The target was a bacterial acetyltransferase of the GNAT family.

Target sequence: MTSPEIQISSDKAKLNIDFIHAELACKYWSIGIPRSIVETAIAHSLCFGVYLNESQIGFARVTSDVATFAYLSDVFILDQYQGQGYAKRLISEIQAHPQLQGLRRWMLMTQDAHSLYTQFGFKALAHPERAMEKNQPNIYQKQ

The site centred on a helix near the target's N-terminus and the loop that follows it, and extended to the C-terminal tail. A 69-residue minibinder lay against this surface with two helices.

Starting binder sequence: NPDPDETPEEKEARKRKEIIELLKDYAPAISYLLREAATGGKAAAASARKKLKKILKVVAQNIKLILNQ

Structure prediction before any mutation:
């Protein structure tokens, strides 16, 4: 191998919670998220870490019943490691995960990464009139 | 939600408790970022300092809101 080697792992014991919390607390979709919420979300999800030389540089979380549905969220690669195909490798590894095969539906929300997810078969909703949400934007910020 | 029968002394104790819990919640992330800023390569340290500034701004904003209740 002539390029830096990354590893992608679903082993929650390898996750650096301090790193994940620091990153998510700064993301537009989760600004101000409490550490306890991050820990609870990780405990009830499948989680994937991206590691370079044993340091965590990325993360993703999948909420799923491992039978019918998966919701992909909290996907990030550290800014200084973007543009090297690591996010694409991360999504590829997630979709190949043995527990996430045969699902009827995958969903995600993205502000600006449509070209990444389209490569994996994600498309805008075919029937958006069937989708409803109860959204609480800025839930972690005091008003 | 504040208790409408809360005394001034109870109100100040509640604010103090909320601030302490907020600081405890962020302390590990702040400590992690301080270590990255001190020990990381140039780009990683710069990124860590940028995130630290953003987190401290969030914490300061929340403290201000708690104190103004």
């Amino acid at each position: 191998m002539t390029s830096p080697e990354i590893q992608i792992s679903s082993d929650k014991a390898k996750l650096n919670i301090d790193f994940i919390h620091a990153e998510l607390a700064c993301k537009y979709w989760s600004i101000g998220i409490p550490r306890s919420i991050v820990e609870t979300a990780i405990a009830h999800s499948l989680c994937f870490g991206v590691y370079l030389n044993e340091s965590q540089i990325g993360f993703a979380r999948v909420t799923s019943d491992v039978a019918t549905f998966a919701y992909l969220s909290d996907v990030f690669i550290l800014d200084q490691y973007q543009g090297q195909g690591y996010a694409k490798r991360l999504i590829s590894e997630i979709q190949a995960h043995p527990q996430l095969q045969g699902l009827r539906r995958w969903m995600l929300m993205t502000q600006d990464a449509h070209s990444l997810y389209t490569q994996f078969g994600f498309k805008a909703l075919a029937h958006p009139e069937r989708a409803m949400e109860k959204n609480q934007p800025n839930i972690y910020q005091k008003q | 939600n504040p208790d409408p029968d809360e005394t001034p002394e109870e109100k100040e104790a509640r604010k103090r408790k909320e601030i302490i819990e907020l600081l405890k919640d962020y302390a590990p992330a702040i400590s992690y970022l301080l270590r990255e800023a001190a020990t990381g390569g140039k780009a990683a340290a710069a990124s860590a300092r940028k995130k630290l500034k953003k987190i401290l701004k969030v914490v300061a904003q929340n403290i201000k809101l708690i104190l103004n209740q």

Every structure and binding outcome described here was computed, and none came from experiment. Each variant was made from the baseline, meaning the best design up to that point, and compared with it. Substitutions are always in the binder, and target residues are marked as such.

Variant 1 combined D25->F and Y32->Q in the first helix. D25 had rested against target P34 and R35 and hydrogen-bonded to the R35 backbone, while Y32 had covered target D18 and F19. Predicted binding was much weaker, and the binder could not be placed reliably. The phenylalanine side chain cannot hydrogen-bond and glutamine lacks a broad ring, so either change may have contributed.

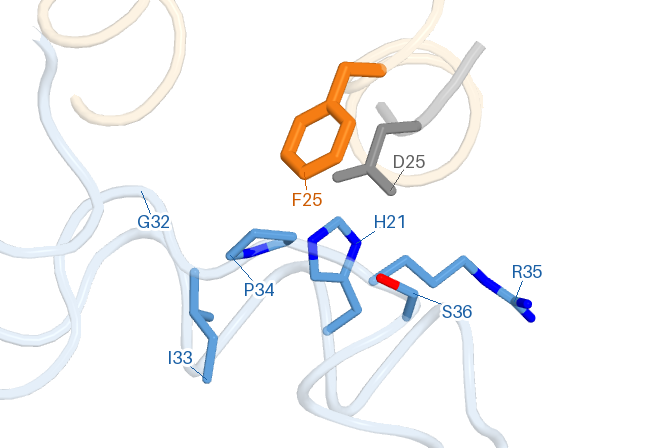
D25->F near target P34 and R35, with the old side chain in gray, the new one in orange and target residues in blue. In every panel, a dashed line is a polar contact in that particular model; the discussion ignores those that don't recur across predictions.

Variant 2 paired D25->M with Y26->S. D25 had engaged target P34 and R35, and Y26 had touched target H21 and hydrogen-bonded to the backbone of target G32. The predicted effect was strongly negative, with no well-defined complex. Removing two neighbouring links to the target backbone may have loosened this end of the interface.

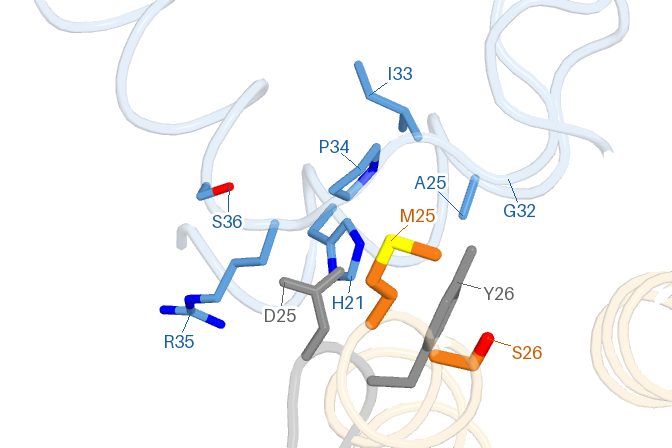
D25->M and Y26->S beside target H21, G32, P34 and R35.

In variant 3, L33->F replaced a first-helix leucine that lay against target A22. Predicted binding weakened, and the binder's placement became uncertain. An alanine lets an opposing helix approach closely, which probably left too little room for a rigid ring.

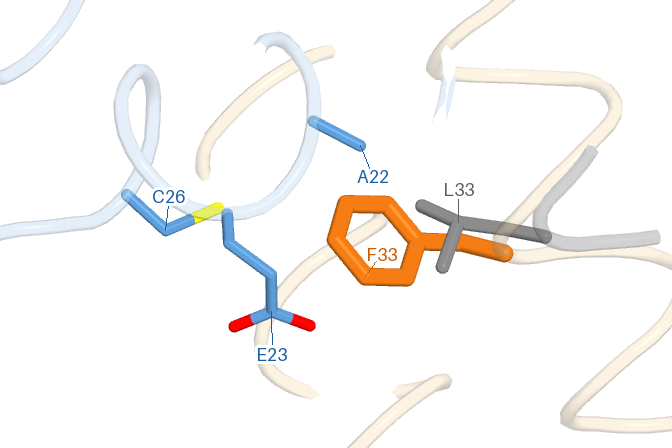
L33->F opposite target A22, E23 and C26.

Variant 4 carried K51->T in the second helix, where the lysine had contacted target E23 and C26 and formed a salt bridge with E23. Predicted binding was much stronger, and this became the baseline. T51 sat against target A22 and hydrogen-bonded to target E23. Elsewhere, Y26 reached target A25 and S47 formed a hydrogen bond to target Q80, although A29 lost contact with target H21. The shorter side chain plausibly let the helices settle together, outweighing the salt bridge.

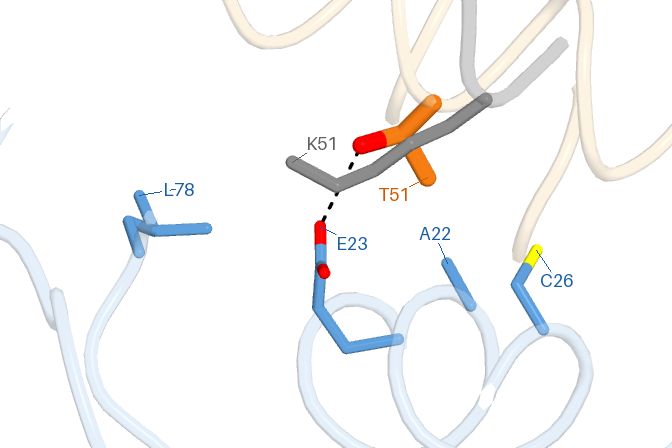
K51->T among target A22, E23, C26 and L78.

Variant 5 introduced D25->G and L65->R. D25 had held target P34 and R35, and L65, late in the second helix, had lain along target Q141 and K142. The predicted effect was negative. R65 kept those contacts, reached target Q143 and hydrogen-bonded to the K142 backbone. G25, however, only grazed target H21 and R35, and Y26 lost its bond to target G32. The losses around the flexible glycine may have exceeded any gain at the tail.

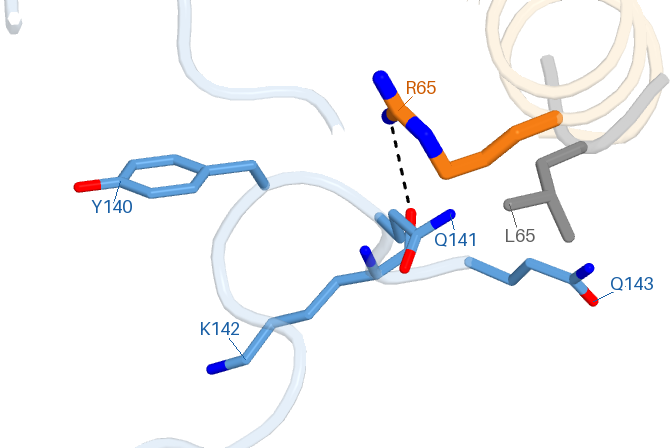
L65->R alongside target Q141, K142 and Q143.

In variant 6, A43->R altered a second-helix alanine that just brushed target Q80 and Y81. Predicted binding was essentially unchanged, and the baseline was retained. R43 formed hydrogen bonds with target Q80 and leaned on target Y81, but the cost of ordering and desolvating a long charged side chain may have cancelled the benefit.

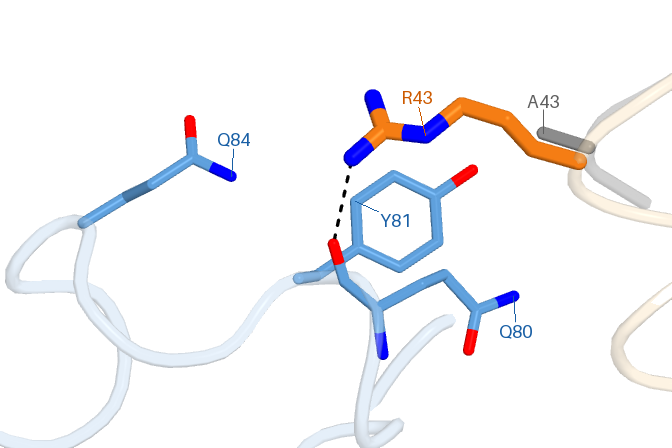
A43->R near target Q80 and Y81.

Variant 7 combined Y26->F and A44->L. Y26 had contacted target H21 and A25 and hydrogen-bonded to the backbone of target G32 and I33, whereas A44, in the second helix, had no stable partner. Predicted binding strengthened, and both substitutions joined T51 in the baseline. F26 gave up the hydrogen bonds but fitted against target H21, A25 and G32, and L44 reached target Y81. Added nonpolar contact could explain the gain, though neither substitution was tested alone.

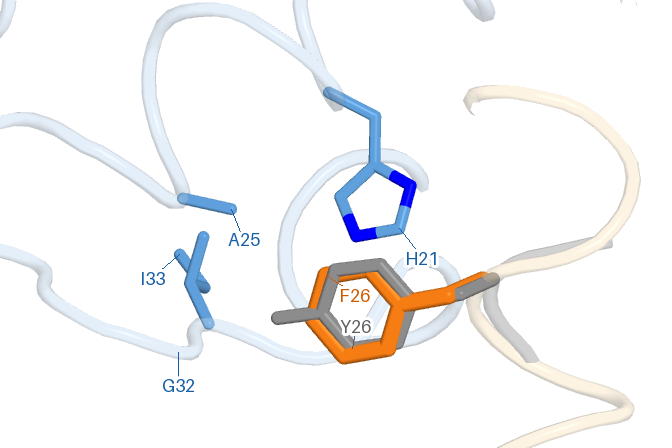
Y26->F beside target H21, A25, G32 and I33.

Variant 8 carried E18->Q and Y32->H in the first helix. E18 had formed a salt bridge with target K142, and Y32 had lain over target D18 and F19. The predicted effect was neutral, and neither was kept. Q18 made no lasting contact, H32 preserved the tyrosine's partners, and A43 settled against target Y81. This suggested that the salt bridge was dispensable and that another flat ring could serve at position 32.

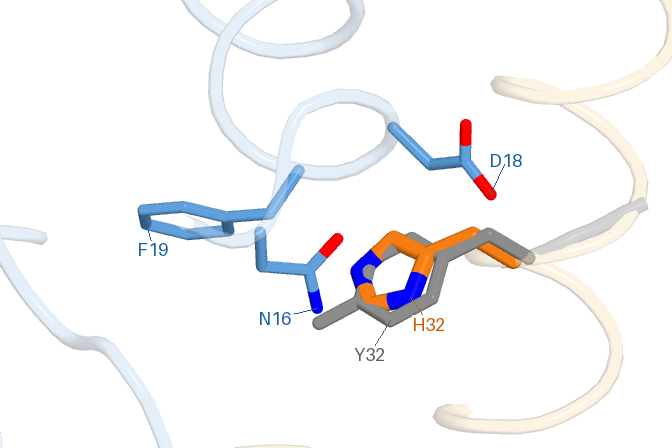
Y32->H next to target N16, D18 and F19.

In variant 9, P28->N replaced a proline within the first helix that touched target R35. Predicted binding fell sharply, and no reliable arrangement of the two chains emerged. Proline restricts the backbone and can bend a helix, so it may have positioned the interface residues on either side.

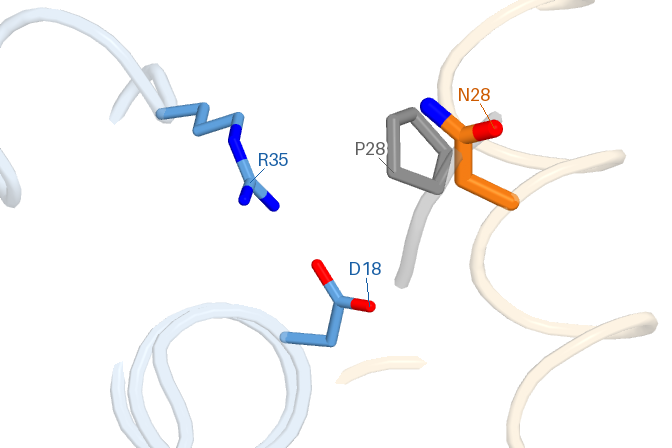
P28->N, superimposed on the baseline's pose, near target D18 and R35.

Variant 10 paired D25->N with S47->A. D25 had engaged target P34 and R35, and S47, in the second helix, had hydrogen-bonded to target Q80. Predicted binding was weaker. N25 retained the aspartate's contacts, including the backbone hydrogen bond, while A47 only skimmed target L78 and Q80. The cause could have been the missing serine hydroxyl, the loss of negative charge near target R35, or both.

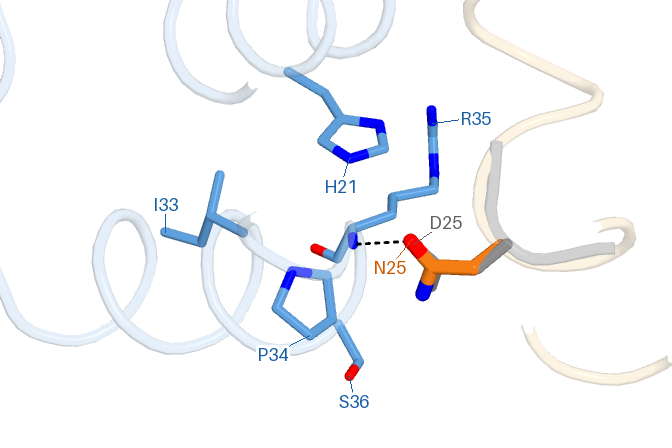
D25->N near target P34, R35 and S36.

Variant 11 made the substitution I55->L at a second-helix position facing target A22 and C26. The predicted effect was positive, and L55 entered the baseline. Leucine touched the same residues, so the contacts did not explain the gain. Its greater helix propensity or different branching may have improved the fit.

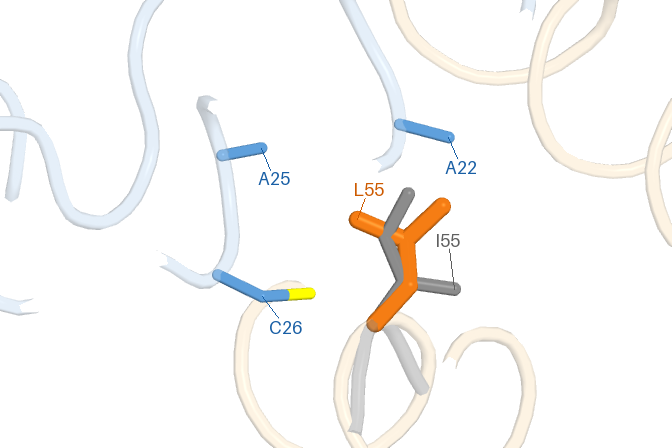
I55->L opposite target A22, A25 and C26.

In variant 12, A37->I enlarged a first-helix residue with no persistent target contact. Predicted binding stayed level, and the substitution was not carried forward. I37 also remained clear of the target, so its added hydrophobic surface presumably went unused.

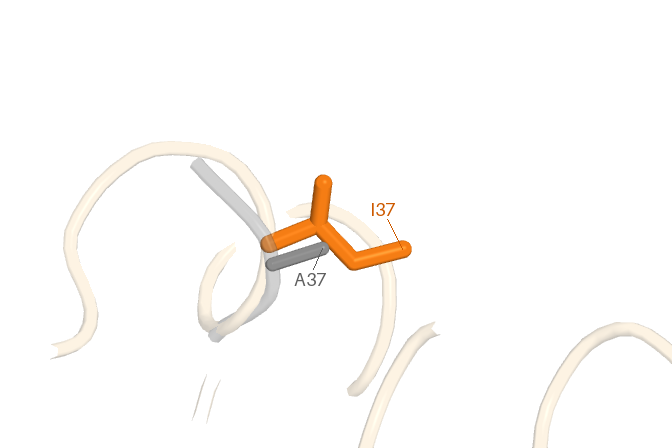
A37->I, with no target residue near enough to show.

Variant 13 combined P28->Y and Y32->Q. In this baseline P28 made only glancing contact with target D18 and R35, while Y32 still covered target D18 and F19. Predicted binding was far weaker, leaving the complex poorly defined. Each position had already been altered in a variant with a large loss, and removal of the proline, the ring at position 32 or both could have been responsible.

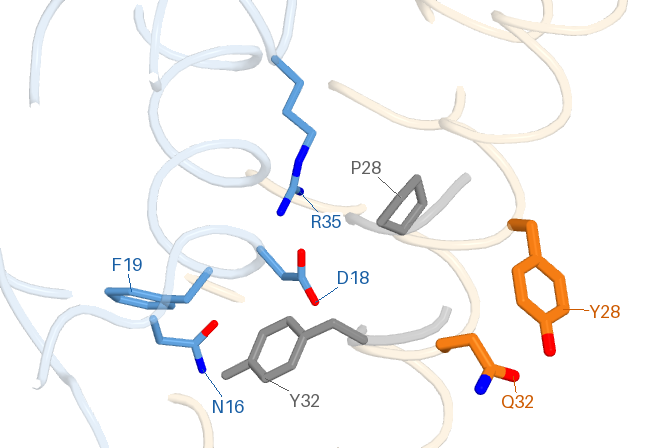
P28->Y and Y32->Q, overlaid on the baseline's pose, with target D18, F19 and R35.

Variant 14, Q61->N, shortened a second-helix side chain that lightly touched target Q141. There was no appreciable predicted effect, and the baseline stood. N61 had no consistent partner, suggesting that the original contact contributed little.

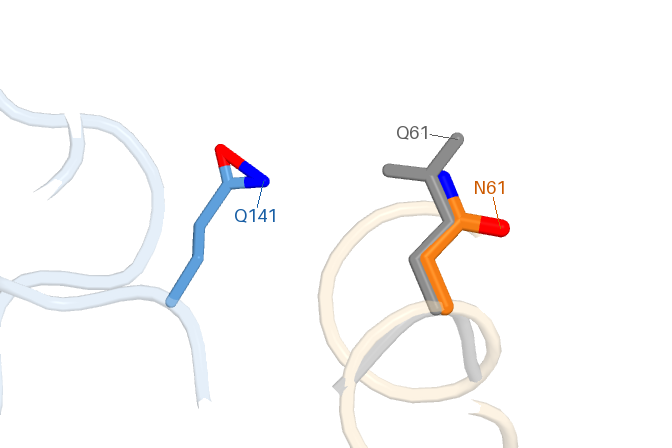
Q61->N near target Q141.

In variant 15, A29->G removed a first-helix methyl group that rested on target A22. The predicted effect was negative. G29 made only marginal contact with target D18 and A22, T51 lost its contact with target A22, and N62 lost a hydrogen bond to the backbone of target K142. Glycine probably left a gap and made the helix more flexible, with consequences across the interface.

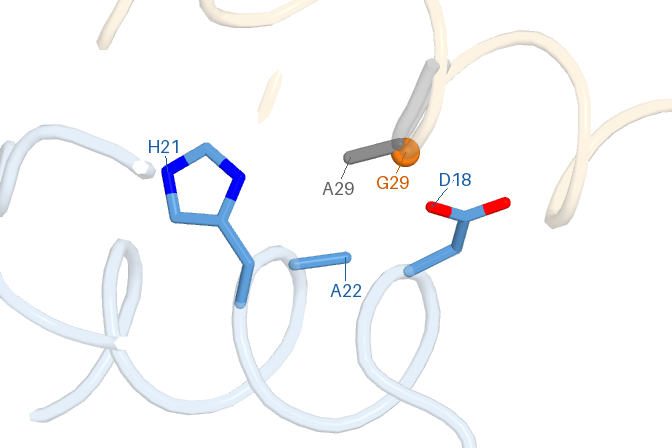
A29->G facing target D18, H21 and A22.

Variant 16 carried N1->S in the binder's N-terminal loop, at a residue with no regular target partner. Predicted binding was comparable to that of the baseline, which was kept. S1 likewise stayed off the target, a likely reason for the neutral result.

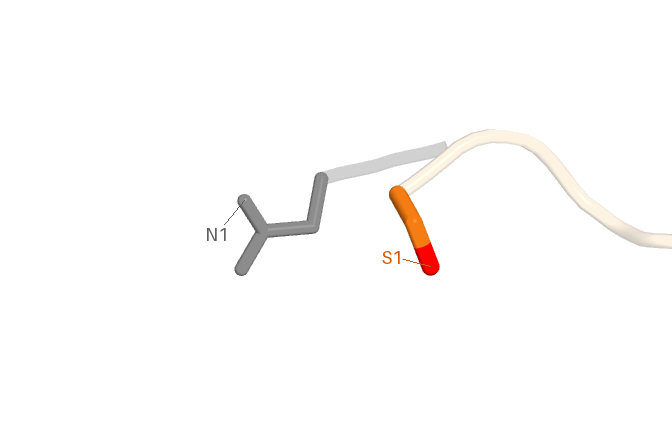
N1->S, with no target residue within drawing distance.

Variant 17 combined S47->T and L55->F. S47 had hydrogen-bonded to target Q80, and L55 had fitted against target A22 and C26. Binding was predicted to be weaker. T47 kept the bond and added target L78, F55 spread onto target H21 and A25, and D25 gained a bond to the backbone of target S36. However, F26 lost contact with target A25, T51 its packing against target E23, and N62 its bond to target K142. The larger ring may have displaced its neighbours, although a contribution from T47 could not be excluded.

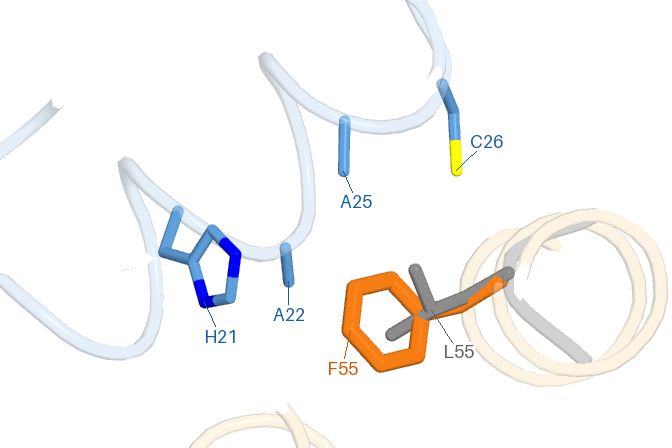
L55->F among target H21, A22, A25 and C26.

Variant 18 introduced N62->L and Q69->Y. N62, in the second helix, had touched target Q141 and hydrogen-bonded to the backbone of target K142, while the terminal Q69 had no stable contact. The predicted effect was large and negative, and no dependable binding mode was found. Leucine's inability to form a side-chain hydrogen bond was a plausible cause, but the two substitutions were not separated.

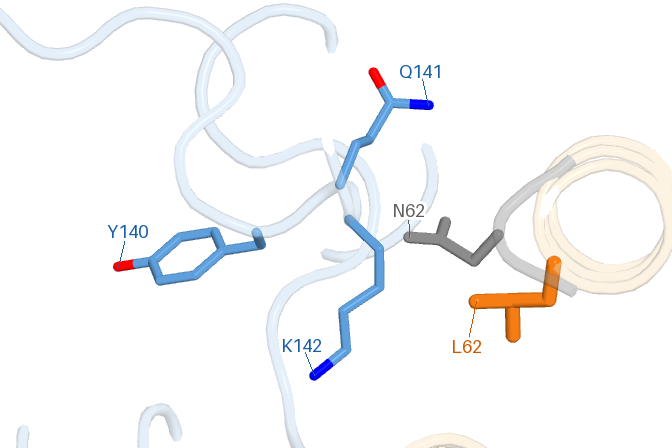
N62->L, placed on the baseline's pose, beside target Y140, Q141 and K142.

In variant 19, Y32->D replaced the ring lying across target D18 and F19. Predicted binding was much weaker, and the binder's position was unresolved. Aspartate offers little surface to target F19 and would bring a negative charge close to target D18, so lost packing and repulsion probably acted together.

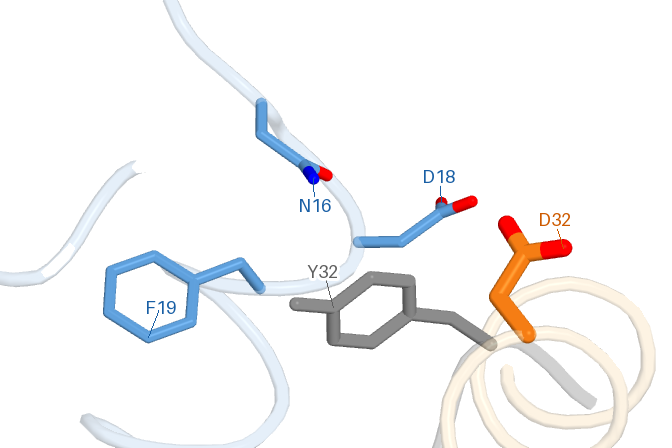
Y32->D, superimposed on the baseline's pose, near target N16, D18 and F19.

The best design overall was variant 11, which carried Y26->F, A44->L, K51->T and I55->L. Its predicted binding was much stronger than that of the starting design, and its interface was modelled with confidence.

Final binder sequence: NPDPDETPEEKEARKRKEIIELLKDFAPAISYLLREAATGGKALAASARKTLKKLLKVVAQNIKLILNQ

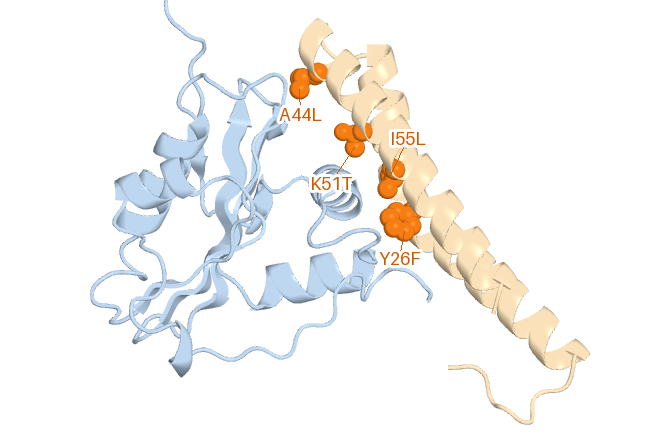
The final complex, with the target in pale blue, the binder in pale orange and side chains that differ from the start as orange spheres.

Taken together, the predictions favored a close fit of modestly sized side chains against target A22, E23 and C26: alanine at binder position 29, leucine at 33 and 55, and threonine at 51, the source of the largest gain. Rings flanked this centre, with phenylalanine at 26 against target H21 and A25, and tyrosine or possibly histidine at 32 over target D18 and F19. Proline was favored at 28 despite its slight contact. On the less direct evidence of paired substitutions, the predictions also favored leucine at 44 against target Y81 and short hydrogen-bonding residues around the rim: aspartate at 25 for the backbone of target R35, serine at 47 for target Q80, and asparagine at 62 for the backbone of target K142.

The predictions argued against a long lysine at 51, phenylalanine at 33 and probably at 55, glycine at 29, an acidic residue at 32 and loss of the proline at 28. The substitutions tried at peripheral positions 1, 37, 43 and 61 left predicted binding about the same, even where they added contacts.